Nanobody mutations against immunity protein Imm1

The target is the bacterial immunity protein Imm1: MVIDTWENGQYKEIWVYSEETDDDERAMCGLINGDWGWLNYYNEECDAGLSSRNPNYTGTDDETMNFIINGELDPYPLSCVLPAEQVMKALEYFEKYHKLPTFITWHDDNFA

The starting binder is a nanobody, numbered sequentially along its chain: EVQLVESGGGLVQPGGSLRLSCAASGFSIGGVWMYWVRQAPGKGLEWVSEIRRFVGTTKYPDSVKGRFTISRDNAKNTLYLQMNSLRPEDTAVYYCAKGGYRGRIDDIKYRGQGTLVTVSS

In silico complex, binder last:
């Protein structure tokens, strides 16, 4: 298990790599902006993956919040944004169990 | 299976325009970071545009900024590159590309066969 963390002020970019075997490409990314976050899970390196959704979101698709990834601000729809505590819990779950947490609502981005 | 198929290249005079297309399958292009990269004869790969997942923030290097526009049609799962004010130095094979999960250009795992753009009188 490898954890790669970057932070700058209220922003964090956290990567957790499963790496149970040499062929294990599973990874989870958590982005944090203060009290809020976003999650992405990848089954393999070139996977589009699963991304988090807020099942309780009632706003519009046009409203966004910034996160930093690769050193740059990038807006994400609020419908994808979760409390930071849930993001951290999901990352810890994946780190400990090498399994996708079922307490997060996931959207499968691999389907076209 | 991830597949990317580029098209739209050809011979064009300096100052001309071309629109490249990339048909994608095996994933949703709106859920990933997508790129156009190019390789001029005898040179390495050069990044020329990026469109990010979801909202679709776009980015360009200074060499093409203001001349090239990346876009996508999520319903058709197709990526585009509009190239205007073409110059001889834009001559290259152009590839659409999907990077690894970190959204890093240096981690390109999938690209198509490429489409040749030649800018010459």
């Amino acid at each position: 298990m490898v954890i790669d963390t970057w932070e700058n002020g209220q922003y964090k970019e956290i990567w957790v790599y499963s790496e149970e075997t040499d062929d294990d490409e599973r990874a989870m990314c958590g982005l944090i902006n203060g009290d809020w976050g976003w999650l992405n899970y990848y089954n393999e390196e070139c996977d589009a993956g699963l991304s988090s959704r807020n099942p309780n979101y009632t706003g519009t698709d046009d409203e966004t919040m910034n996160f930093i990834i690769n050193g740059e601000l990038d807006p994400y729809p609020l419908s994808c944004v979760l409390p930071a505590e849930q993001v951290m819990k999901a990352l810890e779950y994946f780190e400990k169990y090498h399994k996708l947490p079922t307490f997060i609502t996931w959207h499968d981005d691999n389907f076209a | 299976e991830v597949q990317l198929v580029e098209s739209g290249g050809g011979l064009v005079q300096p100052g001309g325009s071309l629109r490249l297309s990339c048909a994608a399958s095996g994933f949703s292009i709106g859920g990933v970071w997508m790129y156009w990269v190019r390789q001029a004869p005898g040179k390495g790969l050069e990044w020329v545009s990026e469109i990010r997942r979801f909202v679709g923030t776009t980015k360009y290097p200074d060499s093409v900024k203001g001349r090239f526009t990346i876009s996508r049609d999520n319903a058709k799962n197709t990526l585009y590159l509009q190239m205007n004010s073409l110059r001889p130095e834009d001559t290259a094979v152009y590839y659409c590309a999907k990077g690894g999960y970190r959204g890093r250009i240096d981690d390109i795992k999938y690209r198509g066969q490429g489409t040749l753009v030649t800018v010459s009188s």

All structures and binding changes here are computed predictions, not measurements.

Q: In CDR2, binder Arg52 forms salt bridges with target Glu72 and Asp74, while binder Arg53 rests on target Trp38 and hydrogen-bonds to Asn40 and Tyr42. In CDR3, the backbone of binder Gly103 bonds to target Asn70. Predict the consequence of p.Arg52Tyr/p.Arg53Leu/p.Gly103Thr for target engagement.

A: Probably weaker engagement, so the starting design remains the incumbent, the best so far. No reliable bound arrangement is predicted. Losing the arginines' polar bonds is a plausible cause, but the three mutations cannot be judged separately.

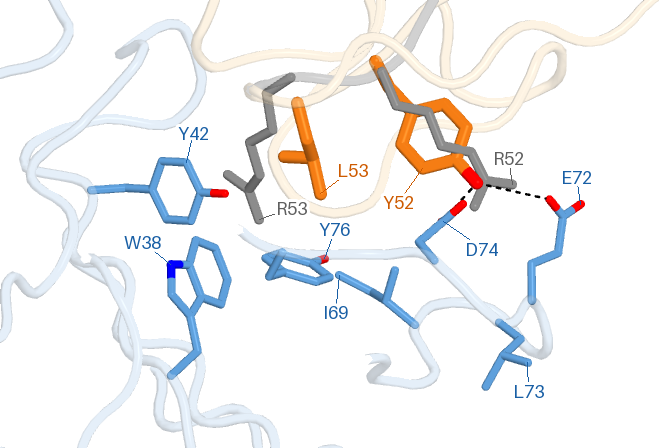
Binder p.Arg53Leu/p.Arg52Tyr near target Trp38, Tyr42, Glu72 and Asp74, with old side chains gray, new ones orange and target residues blue. These views use one predicted model apiece and draw its polar contacts as dashes; the discussion ignores those that don't recur across predictions.

Q: What happens to binding when the binder carries only p.Arg53Trp, replacing the arginine that meets target Trp38, Asn40 and Tyr42?

A: Predicted binding deteriorates, and the incumbent stays. The complex is too uncertain to show new contacts. A rigid, uncharged indole presumably cannot match arginine's reach and hydrogen bonding.

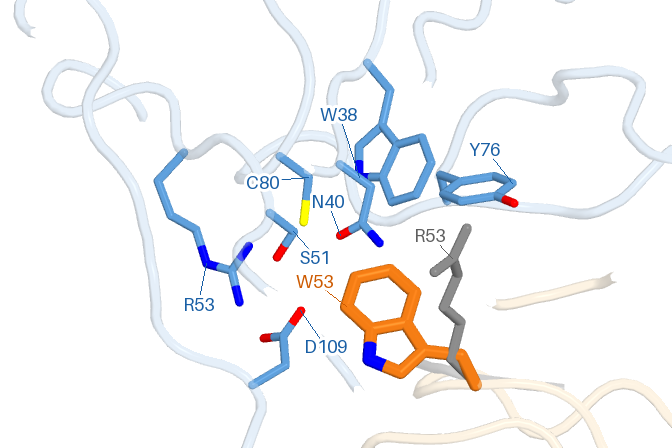
Binder p.Arg53Trp near target Trp38, Asn40 and Tyr76.

Q: Binder Lys98 in CDR3 hydrogen-bonds to the backbone of target Cys46. True or false: with p.Lys98Asp, the binder is predicted to bind less well than the incumbent.

A: False; it is predicted to bind about as well, and the mutation is not kept. Asp98 only grazes target Cys46, while binder Ser28 gains a backbone bond to target Asn110. The lysine's bond seems either minor or compensated.

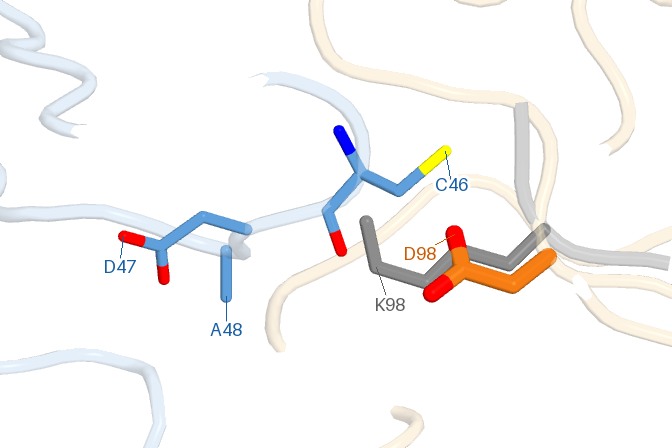
Binder p.Lys98Asp beside target Cys46, Asp47 and Ala48.

Q: Binder Ser28 in CDR1 lightly brushes the target loop from Asp109 to Ala112. Relative to the incumbent, would p.Ser28Gln be expected to raise or lower binding?

A: Neither; predicted binding is essentially unchanged, and serine stays. The longer glutamine lies against target Phe111 and Ala112, but contact with this end of the chain apparently adds little.

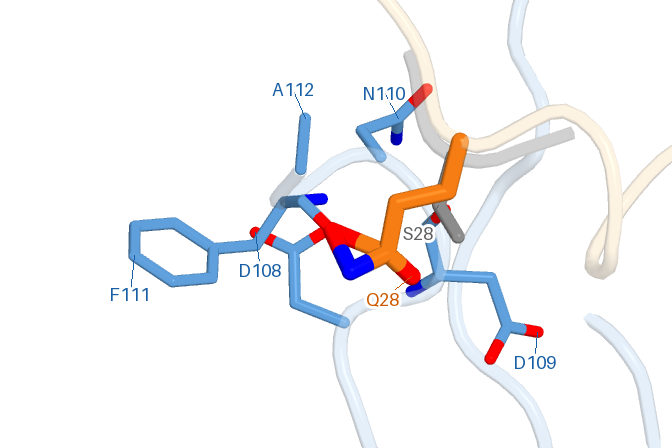
Binder p.Ser28Gln beside target Asp109, Asn110, Phe111 and Ala112.

Q: Binder Tyr101 in CDR3 nestles among target Trp15, Tyr17, Ala27, Tyr42, Glu44 and Glu45, with its backbone bonded to Tyr42 and Glu45. In your opinion, does p.Tyr101Ile push predicted affinity up or down?

A: Neither direction, it seems, and the incumbent stands. Ile101 keeps the backbone bonds and still contacts target Trp15, Tyr42 and Glu45. That suggests the ring's wider coverage is dispensable.

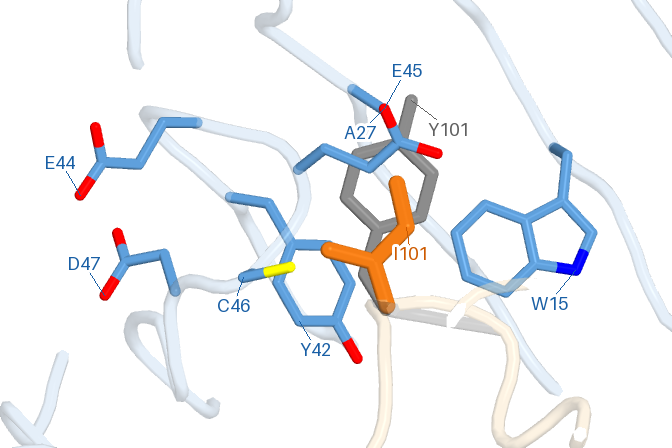
Binder p.Tyr101Ile among target Trp15, Tyr42 and Glu45.

Q: Binder Trp33 in CDR1 leans on target Ile69. Predict the consequence of p.Trp33Tyr for target engagement.

A: Probably no change in modelled engagement, so tryptophan remains. The smaller tyrosine only skims target Ile69, Asp74 and Tyr76, which implies that close hydrophobic packing here is not essential.

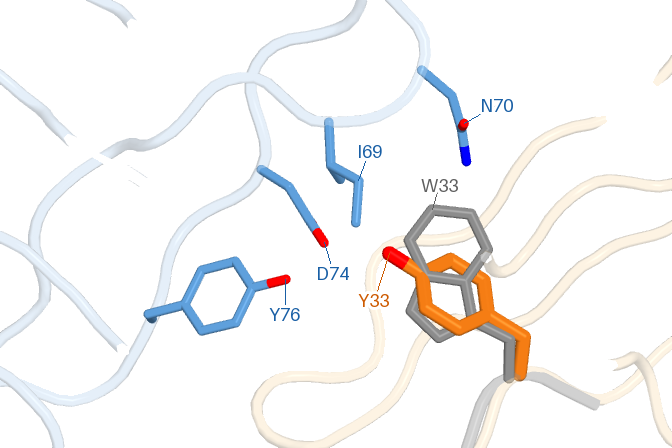
Binder p.Trp33Tyr near target Ile69, Asp74 and Tyr76.

Q: Binder Phe54 in CDR2 touches target Trp38, Tyr76 and Asp109. Binder Tyr101 occupies the site around target Trp15 and Tyr42, and binder Arg104 hardly reaches target Asn70. What happens to binding with p.Phe54Tyr/p.Tyr101Arg/p.Arg104Lys?

A: Predicted binding improves greatly, and this variant becomes the incumbent. Tyr54 sits against target Trp38, Tyr76, Pro77 and Cys80 and hydrogen-bonds to Ser51. Arg101 runs along target Trp15, Tyr17, Tyr42 and Glu45 and bonds to the Glu25 backbone, while Lys104 settles on target Asn70. Binder Arg53 trades its bonds to target Asn40 and Tyr42 for one to Tyr76. A long cationic side chain plausibly suits the aromatic, acidic surroundings of position 101, though no single mutation can take the credit.

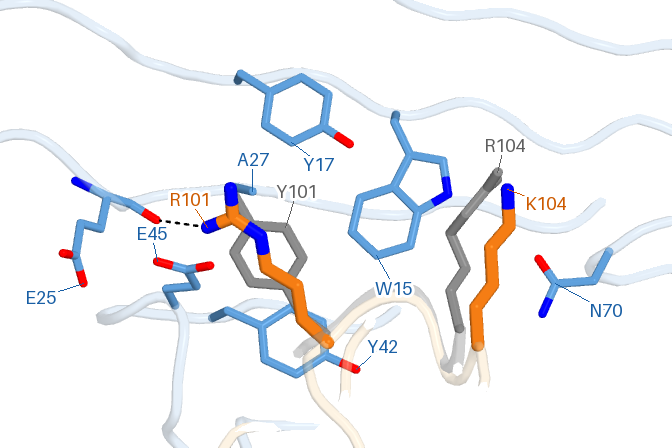
Binder p.Tyr101Arg/p.Arg104Lys near target Trp15, Glu25, Tyr42, Glu45 and Asn70.

Q: Binder Gly103 meets target Asn70 through a backbone hydrogen bond. True or false: with p.Gly103Gln, the binder is predicted to bind less well than the incumbent.

A: False; it is predicted to bind better, and Gln103 is carried forward. It keeps the backbone bond and adds a hydrogen bond to target Tyr42. Binder Arg52, Arg53 and Arg101 also pick up interactions with target Asp74, Asn40 and Glu45, respectively. The amide likely supplies a polar partner that glycine cannot.

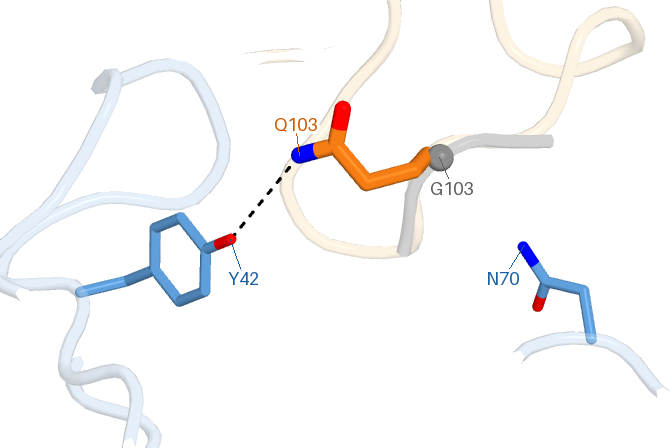
Binder p.Gly103Gln beside target Tyr42 and Asn70.

Q: Binder Tyr54 contacts target Trp38, Tyr76, Pro77 and Cys80 and bonds to Ser51. Would the reversion p.Tyr54Phe be expected to raise or lower binding?

A: Neither; predicted binding holds level, and tyrosine is retained. Phe54 loses target Ser51 and Cys80 but keeps the other partners. The ring therefore appears to matter more than its hydroxyl.

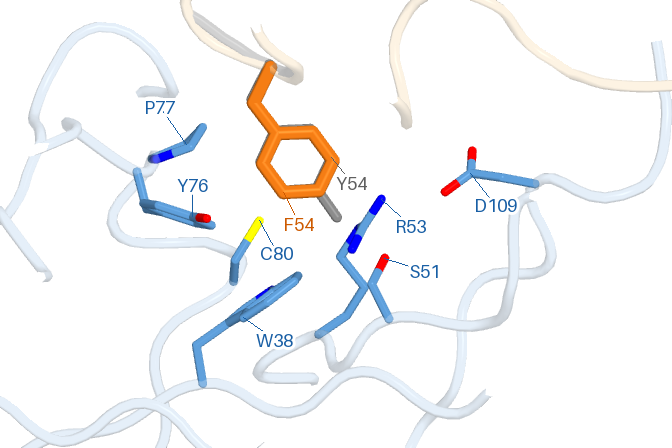
Binder p.Tyr54Phe among target Trp38, Ser51, Tyr76 and Pro77.

Q: Binder Tyr110 in CDR3 rests against target Cys46. Would you say p.Tyr110Ala pushes predicted affinity up or down?

A: Neither direction, apparently, and the incumbent is unchanged. Ala110 makes no lasting contact with the target, so the ring's packing on that loop probably contributes little.

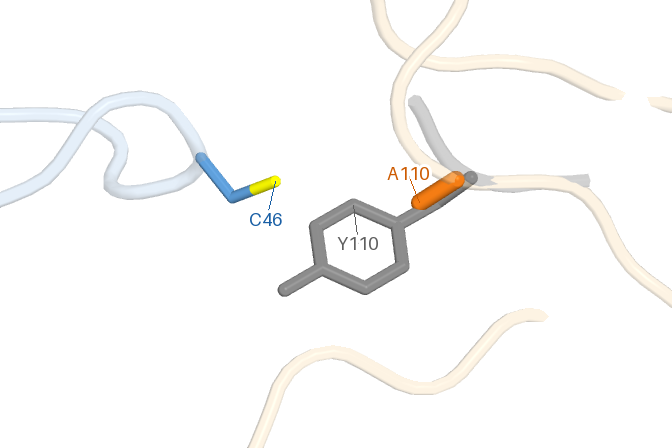
Binder p.Tyr110Ala near target Cys46.

Q: Binder Arg52 pairs with target Glu72 and Asp74, and binder Arg101 pairs with target Glu45 from its aromatic site. Binder Arg102 forms a salt bridge with target Asp4, lies on Trp15 and bonds to Tyr17. Predict the consequence of p.Arg52Lys/p.Arg101Trp/p.Arg102Leu for target engagement.

A: Much weaker engagement is predicted, and the variant is dropped. Lys52 keeps a salt bridge only to target Glu72. Trp101 preserves the packing but loses the charge pair and the bonds to target Glu25 and Tyr42. Leu102 still touches target Trp15 but gives up Asp4 and Tyr17. The combined loss suggests that hydrophobic contact cannot replace these polar interactions.

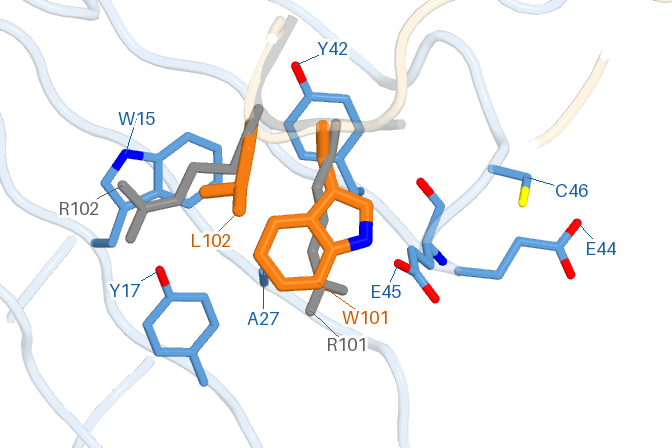
Binder p.Arg101Trp/p.Arg102Leu near target Trp15, Tyr17, Tyr42 and Glu45.

Q: Binder Trp33 touches target Ile69, binder Arg52 bridges target Glu72 and Asp74, and binder Arg53 engages target Trp38, Asn40 and Tyr76. What happens to binding with p.Trp33Tyr/p.Arg52Gly/p.Arg53Pro?

A: Predicted binding deteriorates sharply, and the incumbent stays. The binder cannot be placed on the target with confidence. Since p.Trp33Tyr alone is neutral in the starting design, suspicion falls on the CDR2 pair, which removes two charges and may distort the loop.

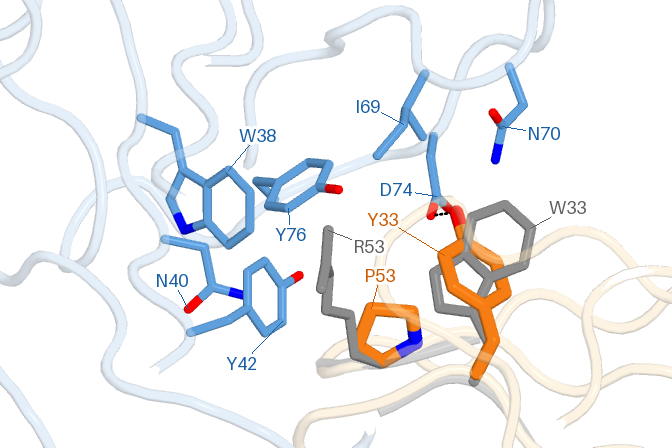
Binder p.Arg53Pro/p.Trp33Tyr near target Trp38, Asn40, Ile69 and Tyr76.

Q: Binder Tyr54 lies by target Trp38 and Tyr76, binder Val55 on target Pro75, and binder Arg101 reaches target Glu25 and Glu45. True or false: with p.Tyr54Met/p.Val55Leu/p.Arg101His, the binder is predicted to bind less well than the incumbent.

A: True, it is predicted to bind far less well and is set aside. Met54 loses target Ser51, Pro77 and Cys80, although Leu55 spreads over target Pro75, Tyr76 and Pro77. His101 no longer reaches target Tyr17, Glu25 or Ala27 and lacks the salt bridge. Both the missing ring at 54 and the shorter side chain at 101 could contribute.

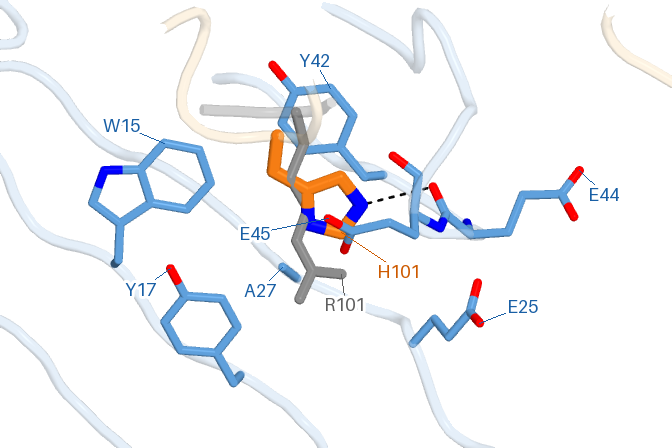
Binder p.Arg101His among target Trp15, Tyr17, Glu25, Tyr42 and Glu45.

Q: Binder Arg52 and Arg101 supply salt bridges to target Glu72, Asp74 and Glu45, and binder Tyr54 bonds to target Ser51. Would p.Arg52Ser/p.Tyr54Phe/p.Arg101Tyr be expected to raise or lower binding?

A: Lower it, by a large predicted margin, so the incumbent holds. Ser52 scarcely reaches target Asp74, and Phe54 drops the bond to target Ser51. Tyr101 fills its site and bonds to the target Glu25 backbone but carries no charge. With p.Tyr54Phe neutral alone, the lost arginines are the likelier cause.

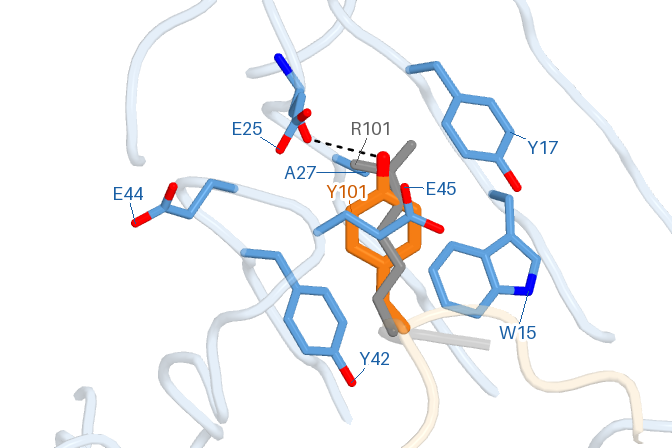
Binder p.Arg101Tyr among target Trp15, Tyr17, Glu25 and Glu45.

Q: Binder Gly31 in CDR1 makes only glancing contact with target Asp109. In your view, does p.Gly31Lys push predicted affinity up or down?

A: Down, and glycine stays. Lys31 presses against target Asp109 but also approaches the target's own Arg53. Repulsion between the positive charges may outweigh the added contact.

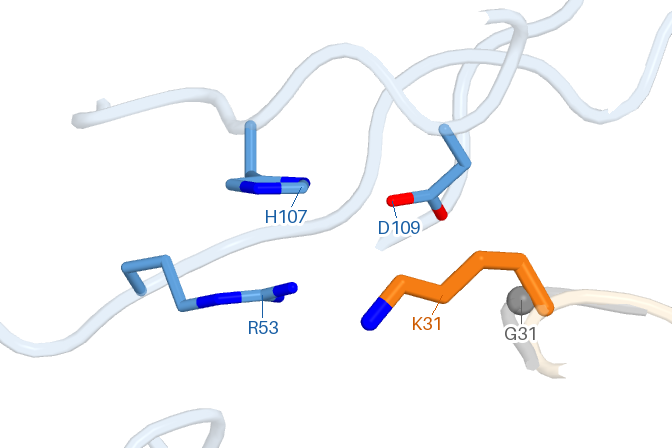
Binder p.Gly31Lys near target Arg53, His107 and Asp109.

Q: Binder Arg101 bonds to target Glu25 and Glu45, binder Gln103 bonds to target Tyr42 and Asn70, and binder Lys104 rests on that same asparagine. Predict the consequence of p.Arg101Tyr/p.Gln103Gly/p.Lys104Ser for target engagement.

A: Weaker engagement is expected, and none of these is kept. Tyr101 retains the packing without the salt bridge or the bond to target Glu25. Gly103 loses its hydrogen bonds, and Ser104 has no consistent partner. Undoing the favorable glutamine probably explains at least part of the decline.

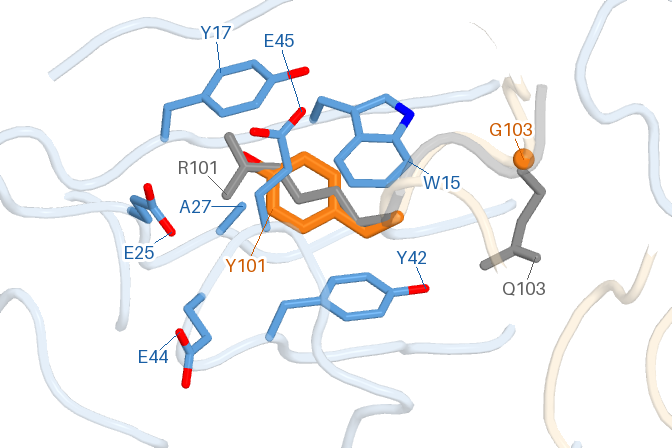
Binder p.Arg101Tyr/p.Gln103Gly near target Trp15, Glu25, Tyr42 and Glu45.

Q: In the incumbent, binder Ser28 lies against target Asp109, and their backbones share a hydrogen bond. What happens to binding when the binder carries p.Ser28Pro?

A: Predicted binding deteriorates severely, so serine remains. Pro28 contacts target Asp109, Asn110 and Phe111, but the backbone bond disappears, as do the bonds from binder Arg53 to target Tyr76 and binder Gln103 to target Asn70. Glutamine is tolerated here in the starting design, so the likely problem is proline's constrained backbone, which has no amide hydrogen to donate.

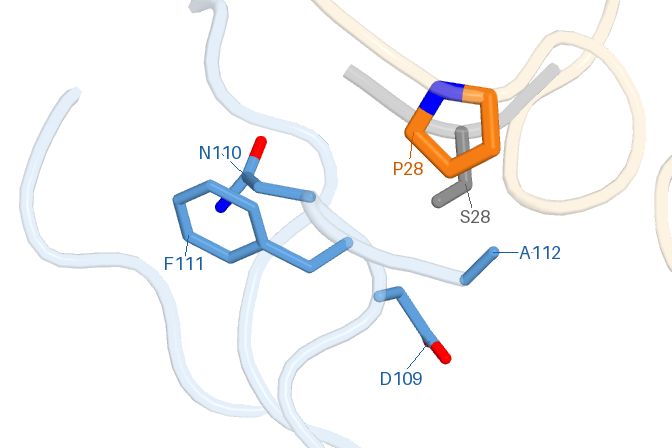
Binder p.Ser28Pro beside target Asp109, Asn110 and Phe111.

Q: The side chain of binder Arg102 engages target Asp4, Trp15 and Tyr17. True or false: with p.Arg102Ile, the binder is predicted to bind less well than the incumbent.

A: True, predicted binding is far weaker, and arginine is retained. Ile102 keeps only the backbone bond to target Asn70. A short, branched hydrocarbon seemingly cannot stand in for a side chain that lies along an aromatic ring and ends in a salt bridge.

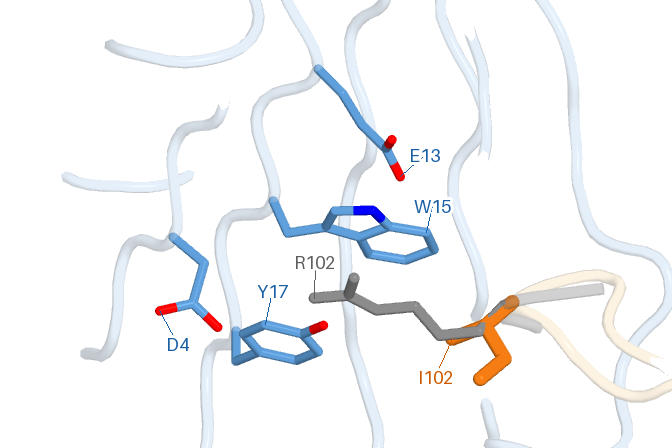
Binder p.Arg102Ile near target Asp4, Glu13, Trp15 and Tyr17.

Q: Binder Gly99 in CDR3 has no persistent contact with the target. Relative to the incumbent, would p.Gly99Pro be expected to raise or lower binding?

A: Raise it, according to the prediction, and this variant becomes the incumbent. Pro99 has no regular target partner either. Binder Tyr54 gains a hydrogen bond to target Trp38, while binder Arg101 loses its salt bridge to target Glu45. These contacts do not explain the gain; proline may stiffen CDR3 in a suitable shape.

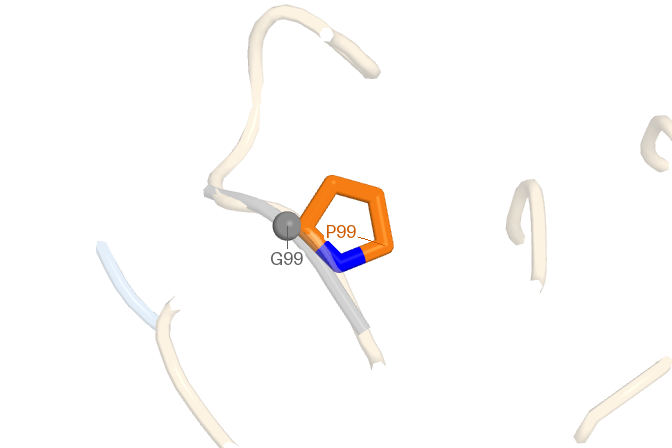
Binder p.Gly99Pro, with no target residue close enough to be drawn.

The best design overall carries p.Phe54Tyr/p.Gly99Pro/p.Tyr101Arg/p.Gly103Gln/p.Arg104Lys. Its interface is confidently modelled, and it is predicted to bind far better than the start. Its sequence is: EVQLVESGGGLVQPGGSLRLSCAASGFSIGGVWMYWVRQAPGKGLEWVSEIRRYVGTTKYPDSVKGRFTISRDNAKNTLYLQMNSLRPEDTAVYYCAKPGRRQKIDDIKYRGQGTLVTVSS

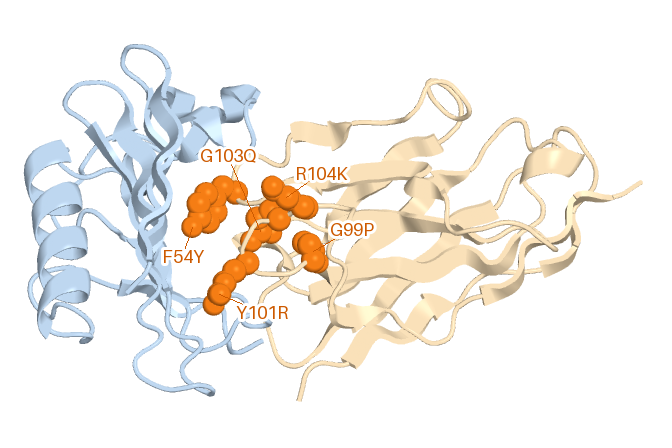
The final complex, with the target pale blue, the binder pale orange and side chains that differ from the start as orange spheres.

Against Imm1, the predictions favor long, positively charged side chains that can both lie on aromatic rings and make polar bonds. The clearest cases are binder Arg102, facing target Asp4, Trp15 and Tyr17, and binder Arg53, facing target Trp38 and Asn40. Binder Arg52, beside target Glu72 and Asp74, and binder Arg101, between target Trp15 and Tyr42, also appear favored, though that evidence comes only from combined mutations, as it does for binder Lys104.

Elsewhere on the binder, the predictions favor glutamine at 103, bonding to target Tyr42, and proline at 99, and they accept either tyrosine or phenylalanine at 54. Positions 33, 98 and 110 tolerate the single replacements tried. The things to avoid are hydrophobic or small substitutes for the interface arginines, proline at binder position 28, where the backbone bonds to the target, and lysine at binder position 31, close to target Arg53.